# Reading a minibinder's interface with a Limimaricola metal-binding protein

A cysteine, seated in a loop just before a histidine, is the most distinctive residue of the site on our target, a metal-binding protein from Limimaricola.

Target sequence: MKTIRTLATATVFGFAALPVLAQSMTLHKDPNCGCCTAHAEYLRENGFEVEIRETYDLATVNKEAGVPLGQQGCHTAVVDGYAISGHVPADLIKRFLEEKPEGAIGLTLPGMPMGAPGMGDDPEAQLDVMLIDAEGVSHPYPAE

The starting minibinder, 90 residues long: GMKITKKEFVSLMFNIFQELFGPSDDDDDVEKDIEDKVDGIDELSADDLTDELLDKLIDLFADYAPDHFNEEHAKMLRRRYYNVKKLLAQ

In silico complex, binder last:
Amino acid sequence: MKTIRTLATATVFGFAALPVLAQSMTLHKDPNCGCCTAHAEYLRENGFEVEIRETYDLATVNKEAGVPLGQQGCHTAVVDGYAISGHVPADLIKRFLEEKPEGAIGLTLPGMPMGAPGMGDDPEAQLDVMLIDAEGVSHPYPAE
Amino acid sequence: GMKITKKEFVSLMFNIFQELFGPSDDDDDVEKDIEDKVDGIDELSADDLTDELLDKLIDLFADYAPDHFNEEHAKMLRRRYYNVKKLLAQ
């Protein structure tokens, strides 16, 4: 009867399958931005726990998160104290969160470039994702 | 008060246009026409963000999207414009 059961005890498999390390983020967006919502859904599909907070004052959110005026996307997510501005691909966010570059404030993909996640989702689009350093200066952060 | 460059201001206003209407073939023309509204200014302070400039931007957005631009779009642009002005005045 106890044919076996039990070796595949839910205990072992359940804990091993627990990516409790799924990153939680708060994504701040203007209520009128539909593509920002699409990016949030894309991030959830890629393992992030995303809370959407609508704001009528995204400018203050970006200032407090350290995203310079000339380098902003259409929304800003905050994760582990880092800013992720705009339609940044999930793979780049995951790599950034693993690397934790010294002094970095976060990542930005300025504007709303066609082909970005939530904006046509073209995996061959060349997206100019930038790393924002401690002085607010941006540097290329290319895909690998 | 703070100042922003013309390029930064144009980028902020153009982002609002794309949030409302999406990217399009007109994007280069829209961005250039926004830049023309601040021609001759290298940097903008809060005092440069006048009601007259805002009215010109509202008219510009309406001209590019005459069948779609509505009162809610004008309200959104006005709100975002004054939020930038508030940041510059700090």

The binder presents its first and fourth helices to a site made mostly of loops. All structures and binding effects here come from computed models of the interface, and none is measured. Each mutant carries two substitutions in the template, meaning the best binder so far. Residues belong to the binder unless marked as the target's.

## Mutant 1

Good or bad for binding: Leu12 to Glu with Asn83 to Asp?

Result: Bad, with a large predicted loss.

In the template, Leu12 on helix 1 rests against target Leu69, and Asn83 on helix 4 hydrogen-bonds to the backbone of target Tyr56. The mutant cannot be placed reliably. Charge beside a leucine is probably costly, and aspartate lacks asparagine's hydrogen-bond donor, so either change could be responsible.

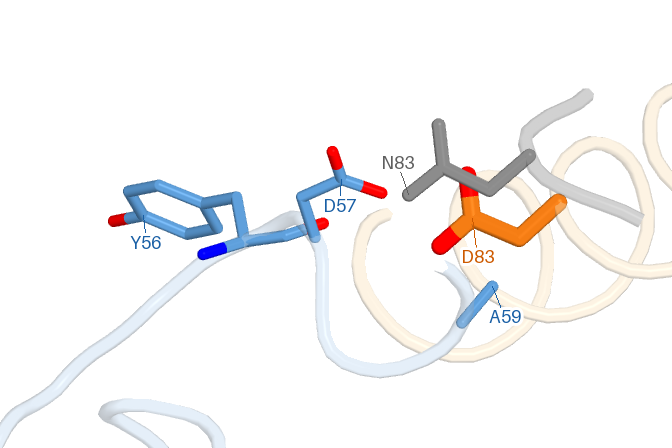
Asn83 to Asp near target Tyr56, Asp57 and Ala59, with the old side chain gray, the new one orange and target residues blue. In every panel, a dashed line is a polar contact in that particular model; the discussion ignores those that don't recur across predictions.

## Mutant 2

With Arg79 to Tyr and Arg80 to Glu, would the binder lose its grip?

Result: Yes, its predicted grip loosens greatly.

Both helix 4 arginines form salt bridges with target Asp30, and Arg79 also engages target Tyr56. No dependable binding geometry emerges for the mutant. Removing both positive charges while adding a negative one may turn attraction to the aspartate into repulsion.

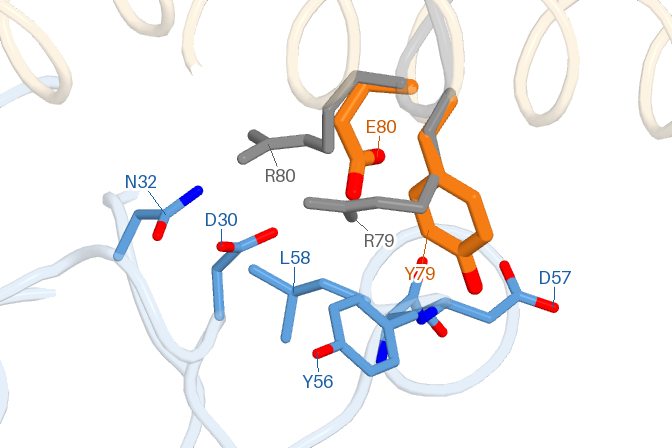
Arg79 to Tyr and Arg80 to Glu, laid onto the template's pose near target Asp30, Asn32 and Tyr56.

## Mutant 3

Is a binder with Arg80 to Lys and Leu87 to Asn better than the template, worse, or the same?

Result: Far worse, by prediction.

Lysine keeps the charge that pairs with target Asp30, though with shorter reach. Asparagine puts a polar amide where Leu87, further along helix 4, lies against target Ala59 and Lys63. Losing that nonpolar contact may matter, but the mutant's placement is too uncertain to tell.

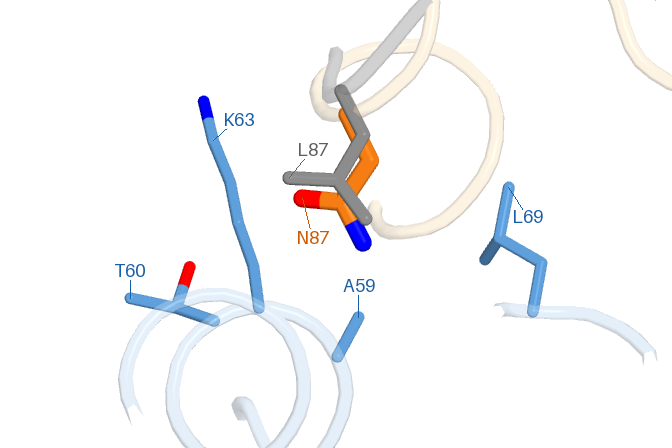
Leu87 to Asn, laid onto the template's pose beside target Ala59 and Lys63.

## Mutant 4

What do Glu19 to His and Lys86 to His do to the interaction?

Result: They are predicted to loosen it severely.

Glu19 on helix 1 sits against target Cys74, whereas Lys86 on helix 4 only grazes target Asp57. The mutant yields no trustworthy complex. Position 19 is the likelier cause, since a rigid ring may fit poorly where a flexible glutamate lies.

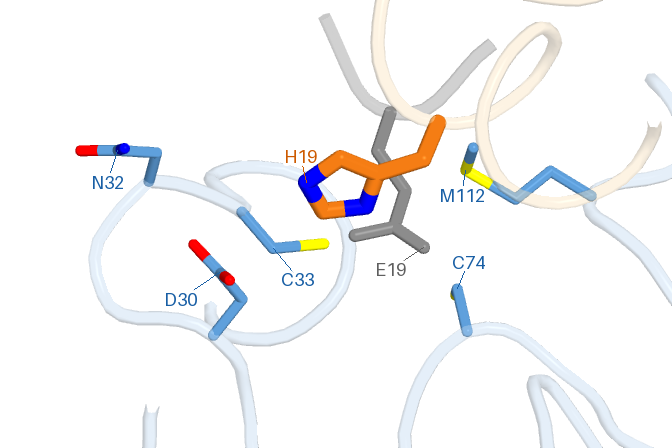
Glu19 to His near target Cys33, Cys74 and Met112.

## Mutant 5

After Pro23 to Ala and Met76 to Leu, does the binder attach better?

Result: No, it is expected to attach much less well.

Pro23, in the loop after helix 1, nestles against target Met114 and Met119, while Met76 on helix 4 meets target Asp30. Alanine offers less surface and rigidity than proline, and leucine branches where methionine is slender. Either could explain why the mutant finds no convincing fit.

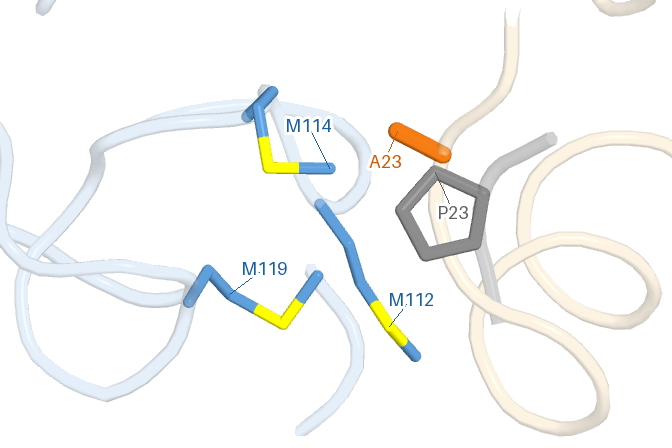
Pro23 to Ala beside target Met112, Met114 and Met119.

## Mutant 6

Following Leu12 to Ser and Arg79 to Glu, how does the binder compare with the template?

Result: Its predicted binding is far worse.

Serine offers little nonpolar surface to target Leu69, and glutamate reverses a charge that pairs with target Asp30. Both are plausible liabilities, though the model leaves the new contacts unresolved.

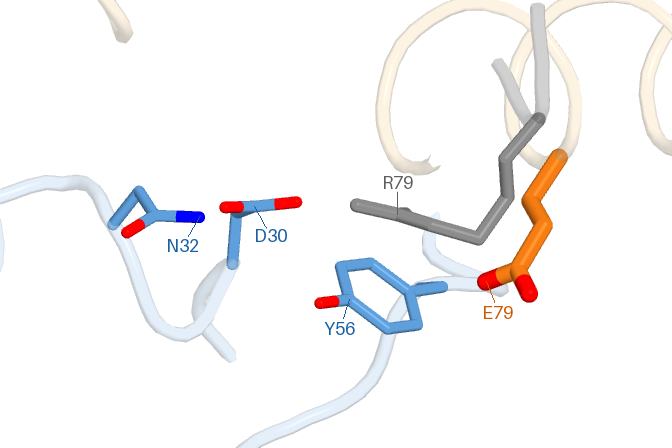
Arg79 to Glu near target Asp30, Asn32 and Tyr56.

## Mutant 7

Good or bad for binding: Ser11 to Ala with Lys86 to His?

Result: Good, with a large predicted gain. This mutant becomes the template.

Ser11 on helix 1 has no steady partner, but alanine brushes target Gly70. His86 gives up lysine's faint contact with target Asp57. Elsewhere, Gln18 gains a hydrogen bond to the backbone of target Met112, and target Asn32 now touches Met76 and hydrogen-bonds with Arg79.

Alanine favors helices and may help this one settle against the target, although the small local changes do not fully explain the gain or separate the two substitutions. Since His86 is tolerated here, His19 looks more suspect in mutant 4.

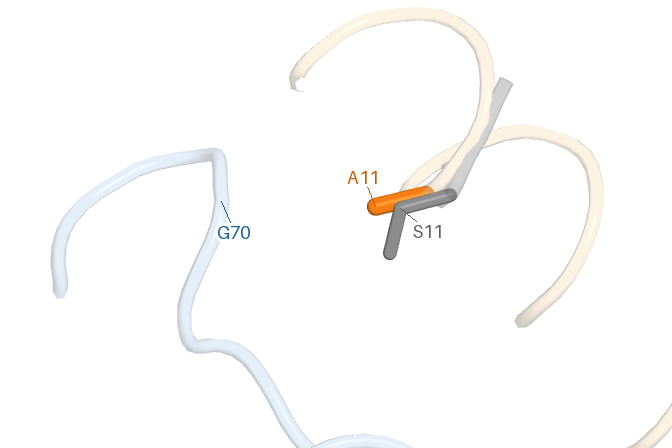
Ser11 to Ala beside target Gly70.

## Mutant 8

Would Asn15 to Arg and Gln18 to Tyr weaken the binder's grip?

Result: Yes, the modelled grip weakens sharply.

These helix 1 amides hydrogen-bond to the target's backbone, Asn15 at target Gln72 and Gln18 at target Met112. Such bonds demand particular distances and angles, which the bulkier replacements probably cannot meet. The mutant has no well-defined position on the target.

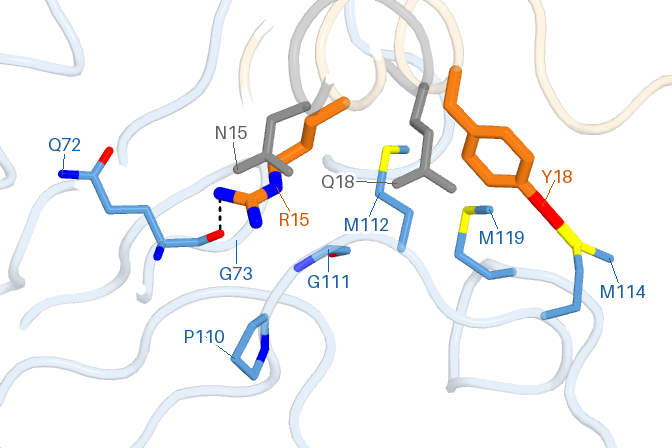
Asn15 to Arg and Gln18 to Tyr near target Gln72, Gly111 and Met112.

## Mutant 9

Do Glu8 to Tyr and Leu87 to Phe leave binding better, worse, or the same?

Result: Much worse, according to the prediction.

Glu8 on helix 1 lies along target Leu69 and Gly70, and Leu87 touches target Ala59. With aromatic rings at both positions, no reliable complex emerges. Crowding is one possible reason, since extra nonpolar surface helps only where it fits.

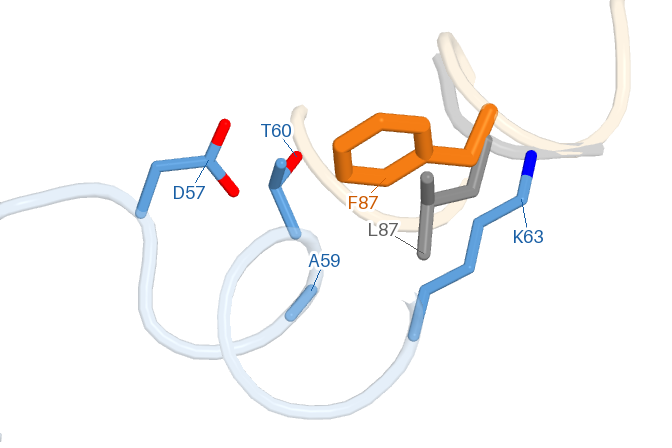
Leu87 to Phe, laid onto the template's pose near target Ala59, Thr60 and Lys63.

## Mutant 10

What happens to the interaction with Leu12 to Met and Leu20 to Lys?

Result: The computed interaction loosens greatly.

Methionine keeps a nonpolar partner for target Leu69, but a more flexible one. Leu20, also on helix 1, only skims target Asn32, so lysine there might instead disturb the binder's own packing. The mutant's placement is uncertain, and the contacts do not settle the cause.

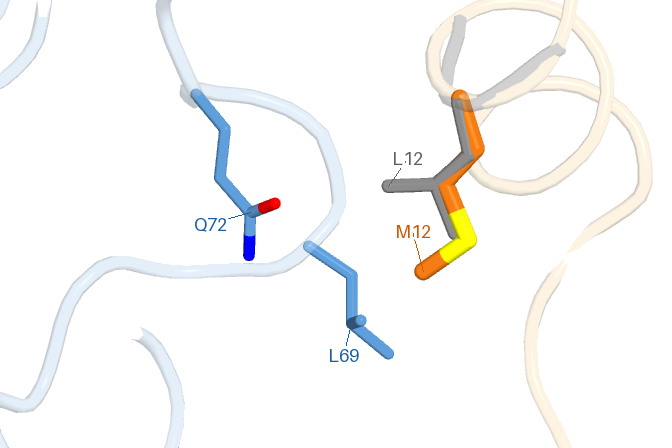
Leu12 to Met, laid onto the template's pose beside target Leu69 and Gln72.

## Mutant 11

Does the binder attach better after Ala11 to Leu and Arg80 to Asn?

Result: No, its predicted attachment is far poorer.

Ala11 faces target Gly70, where there may be too little room for leucine. Asparagine, short and neutral, cannot keep Arg80's salt bridge to target Asp30. Either could account for the lack of a credible bound arrangement.

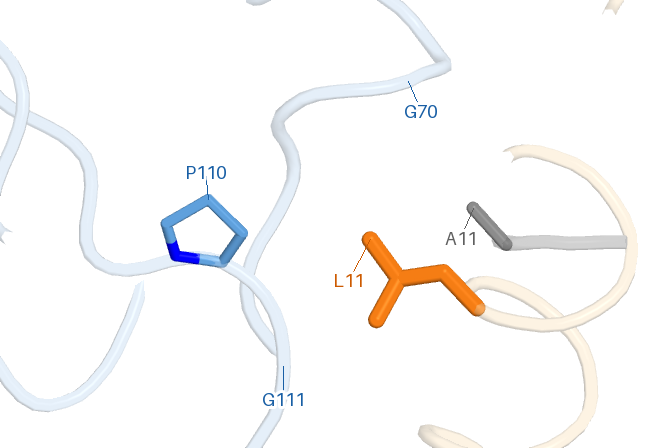
Ala11 to Leu near target Gly70, Pro110 and Gly111.

## Mutant 12

How does a binder with Leu12 to Phe and Gln18 to Asn compare with the template?

Result: It is predicted to bind far worse.

Phe12 still meets target Leu69. Asn18 keeps the backbone hydrogen bond to target Met112 but loses glutamine's packing there. Elsewhere, Asn15 loses its bond to target Gln72, Glu8 leaves target Gly70, and Glu19 trades target Cys33 for target Met112.

Closer contact of Ala11 with target Gly70, and of Val84 with target Leu69, apparently fails to compensate. Substituted residues can keep their partners while their neighbors lose theirs.

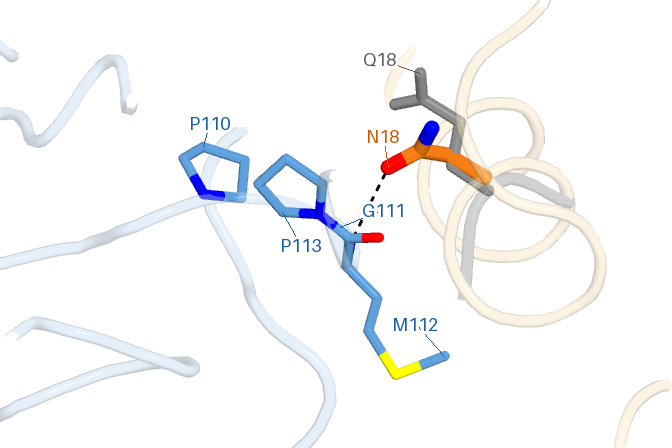
Gln18 to Asn near target Gly111 and Met112, with the old binder laid onto the new pose.

## Mutant 13

Good or bad for binding: Gln18 to Met with Gly22 to Tyr?

Result: Bad, by a wide predicted margin.

Met18 lies against target Gly111 and Met112 but cannot reproduce glutamine's hydrogen bond to the backbone. Tyr22, in the loop, scarcely reaches target Met119, and Arg79 loses its bond to target Asn32. The missing bonds may explain the loss, as may replacing a flexible loop glycine.

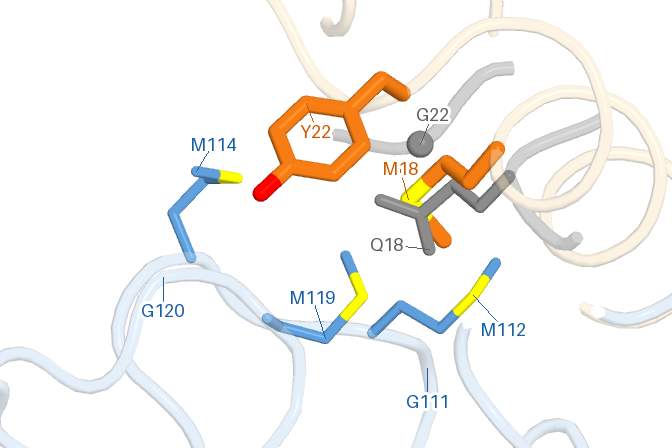
Gln18 to Met and Gly22 to Tyr near target Gly111, Met112 and Met119.

## Mutant 14

Would the binder lose its grip with Arg79 to Phe and Arg80 to Tyr?

Result: No, its predicted grip tightens. Both substitutions enter the template.

Both salt bridges to target Asp30 disappear, and Phe79 keeps only the packing against target Tyr56. Tyr80, however, lies against target Leu58 and Ala59 and hydrogen-bonds to target Asn62 and Gln72, a setting suited to a ring tipped with a hydroxyl.

The binder shifts, bringing Ala11 against target Gly70 and Leu12 against target Gln72, while Asn15 gains a bond to the backbone of target Gly70. Some contacts lapse, including Met76 with target Asn32. Mutant 2 also removes both arginines, so the outcome seems to depend on what replaces them.

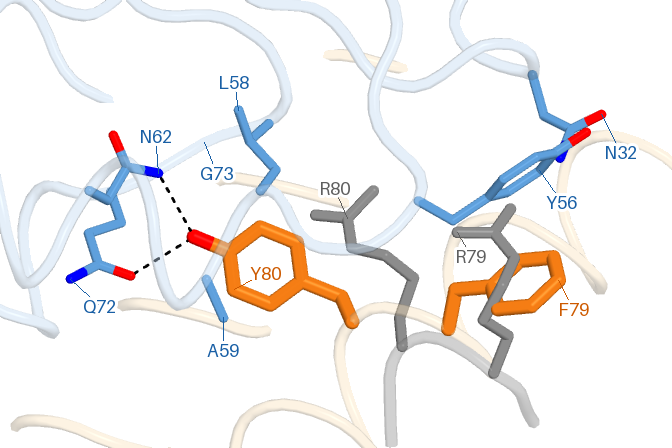
Arg79 to Phe and Arg80 to Tyr among target Tyr56, Leu58, Ala59, Asn62 and Gln72.

## Mutant 15

With Glu19 to Pro and Leu87 to Ile, is binding better, worse, or the same?

Result: Far worse in the model.

Glu19 now fits against target Gly73, Cys74 and Gly111 and hydrogen-bonds to that cysteine's backbone. Proline cannot make this bond and tends to disrupt helices. Isoleucine may also fit target Ala59 and Lys63 less well than leucine, but there is no dependable complex to inspect.

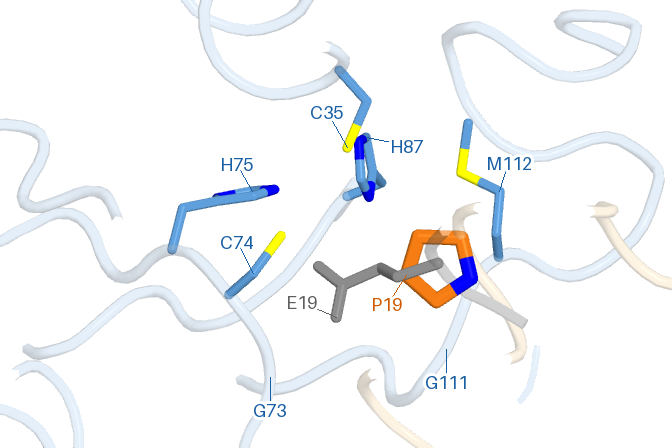
Glu19 to Pro, laid onto the template's pose near target Gly73, Cys74 and Gly111.

## Mutant 16

What do Glu31 to Tyr and Phe79 to Arg do to the interaction?

Result: They are predicted to tighten it, and both are carried forward.

Arg79 stays against target Tyr56 and recovers its salt bridge to target Asp30 and its hydrogen bond to target Asn32. That asparagine also gains a bond from Glu72 and contact with Met76. Position 31, on helix 2, has no steady target contact before or after. Arginine is therefore the likelier contributor, though an indirect effect of Tyr31 remains possible.

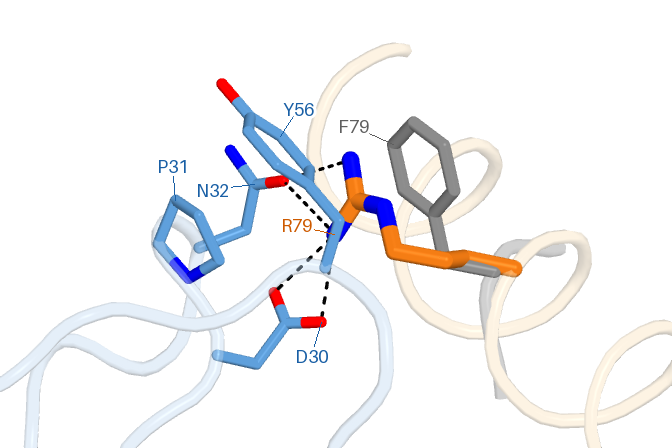
Phe79 to Arg near target Asp30, Asn32 and Tyr56.

## Mutant 17

After Ala11 to Ser and Tyr80 to Arg, does the binder attach better than before?

Result: No, it is predicted to attach much less well, and the template stays.

Ser11 loses contact with target Gly70. Arg80 only grazes target Asp30 and Leu58, replacing none of tyrosine's hydrogen bonds. As the binder shifts, Leu12 leaves target Gln72 and Asn15 loses its bond to target Gly70. Regained bonds from Arg79 to target Tyr56 and from Gln90 to target Lys63 appear insufficient to make up the difference.

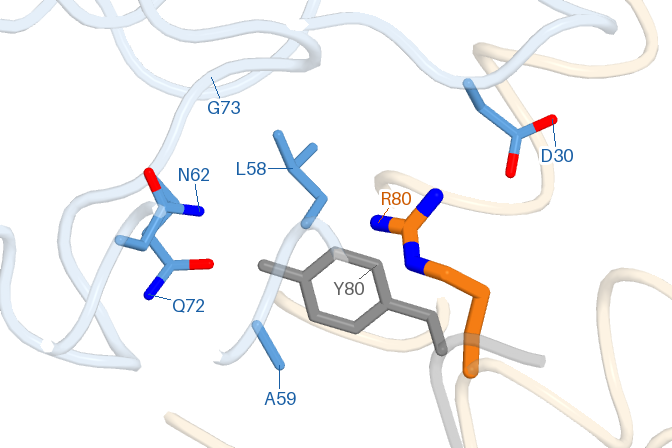
Tyr80 to Arg near target Asp30, Leu58, Asn62 and Gln72.

## What this target wants

The best design overall is mutant 16: GMKITKKEFVALMFNIFQELFGPSDDDDDVYKDIEDKVDGIDELSADDLTDELLDKLIDLFADYAPDHFNEEHAKMLRRYYYNVKHLLAQ

It carries Ser11 to Ala, Glu31 to Tyr, Arg80 to Tyr and Lys86 to His. Its interface is modelled with confidence, and its predicted binding is far better than the starting design's.

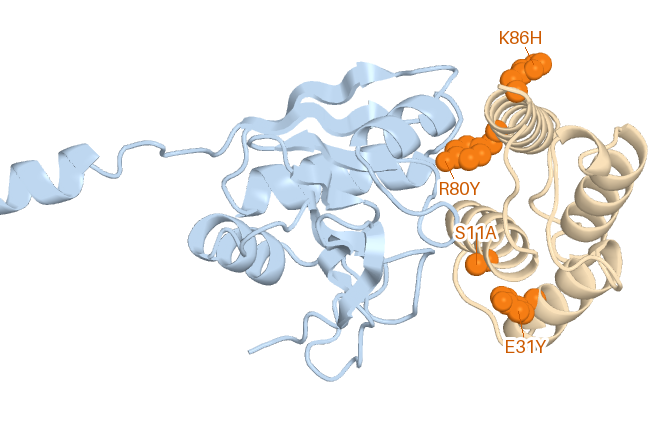
The whole final complex, with the target pale blue, the binder pale orange and side chains that differ from the start as orange spheres.

Because substitutions come in pairs, preferences at single positions are inferences. On helix 1, the predictions favor a small Ala11 against target Gly70 and a nonpolar Leu12 against target Leu69. They also favor polar side chains sized to reach the target's backbone: Asn15 for target Gly70 and Gln72, Gln18 for target Met112, and Glu19 for target Cys74. Just beyond the helix, Pro23 supplies a compact ring for the target's methionine-rich loop.

On helix 4, they favor a flexible Met76 and a positive Arg79 beside target Asp30 and Asn32. Tyr80 offers a ring to target Leu58 and Ala59 and a hydroxyl to target Asn62 and Gln72. Asn83 provides an amide for target Tyr56 and Asp57, and Leu87 a nonpolar surface for target Ala59 and Lys63.

The predictions disfavor designs that put negative charge at 79 or 80, add bulk at 11 or 15, place proline at 19, or give up the hydrogen bonds to the target's backbone. Every mutant that replaces Leu12 or Leu87 also fares badly in the models, so leucine remains the best-supported choice at both.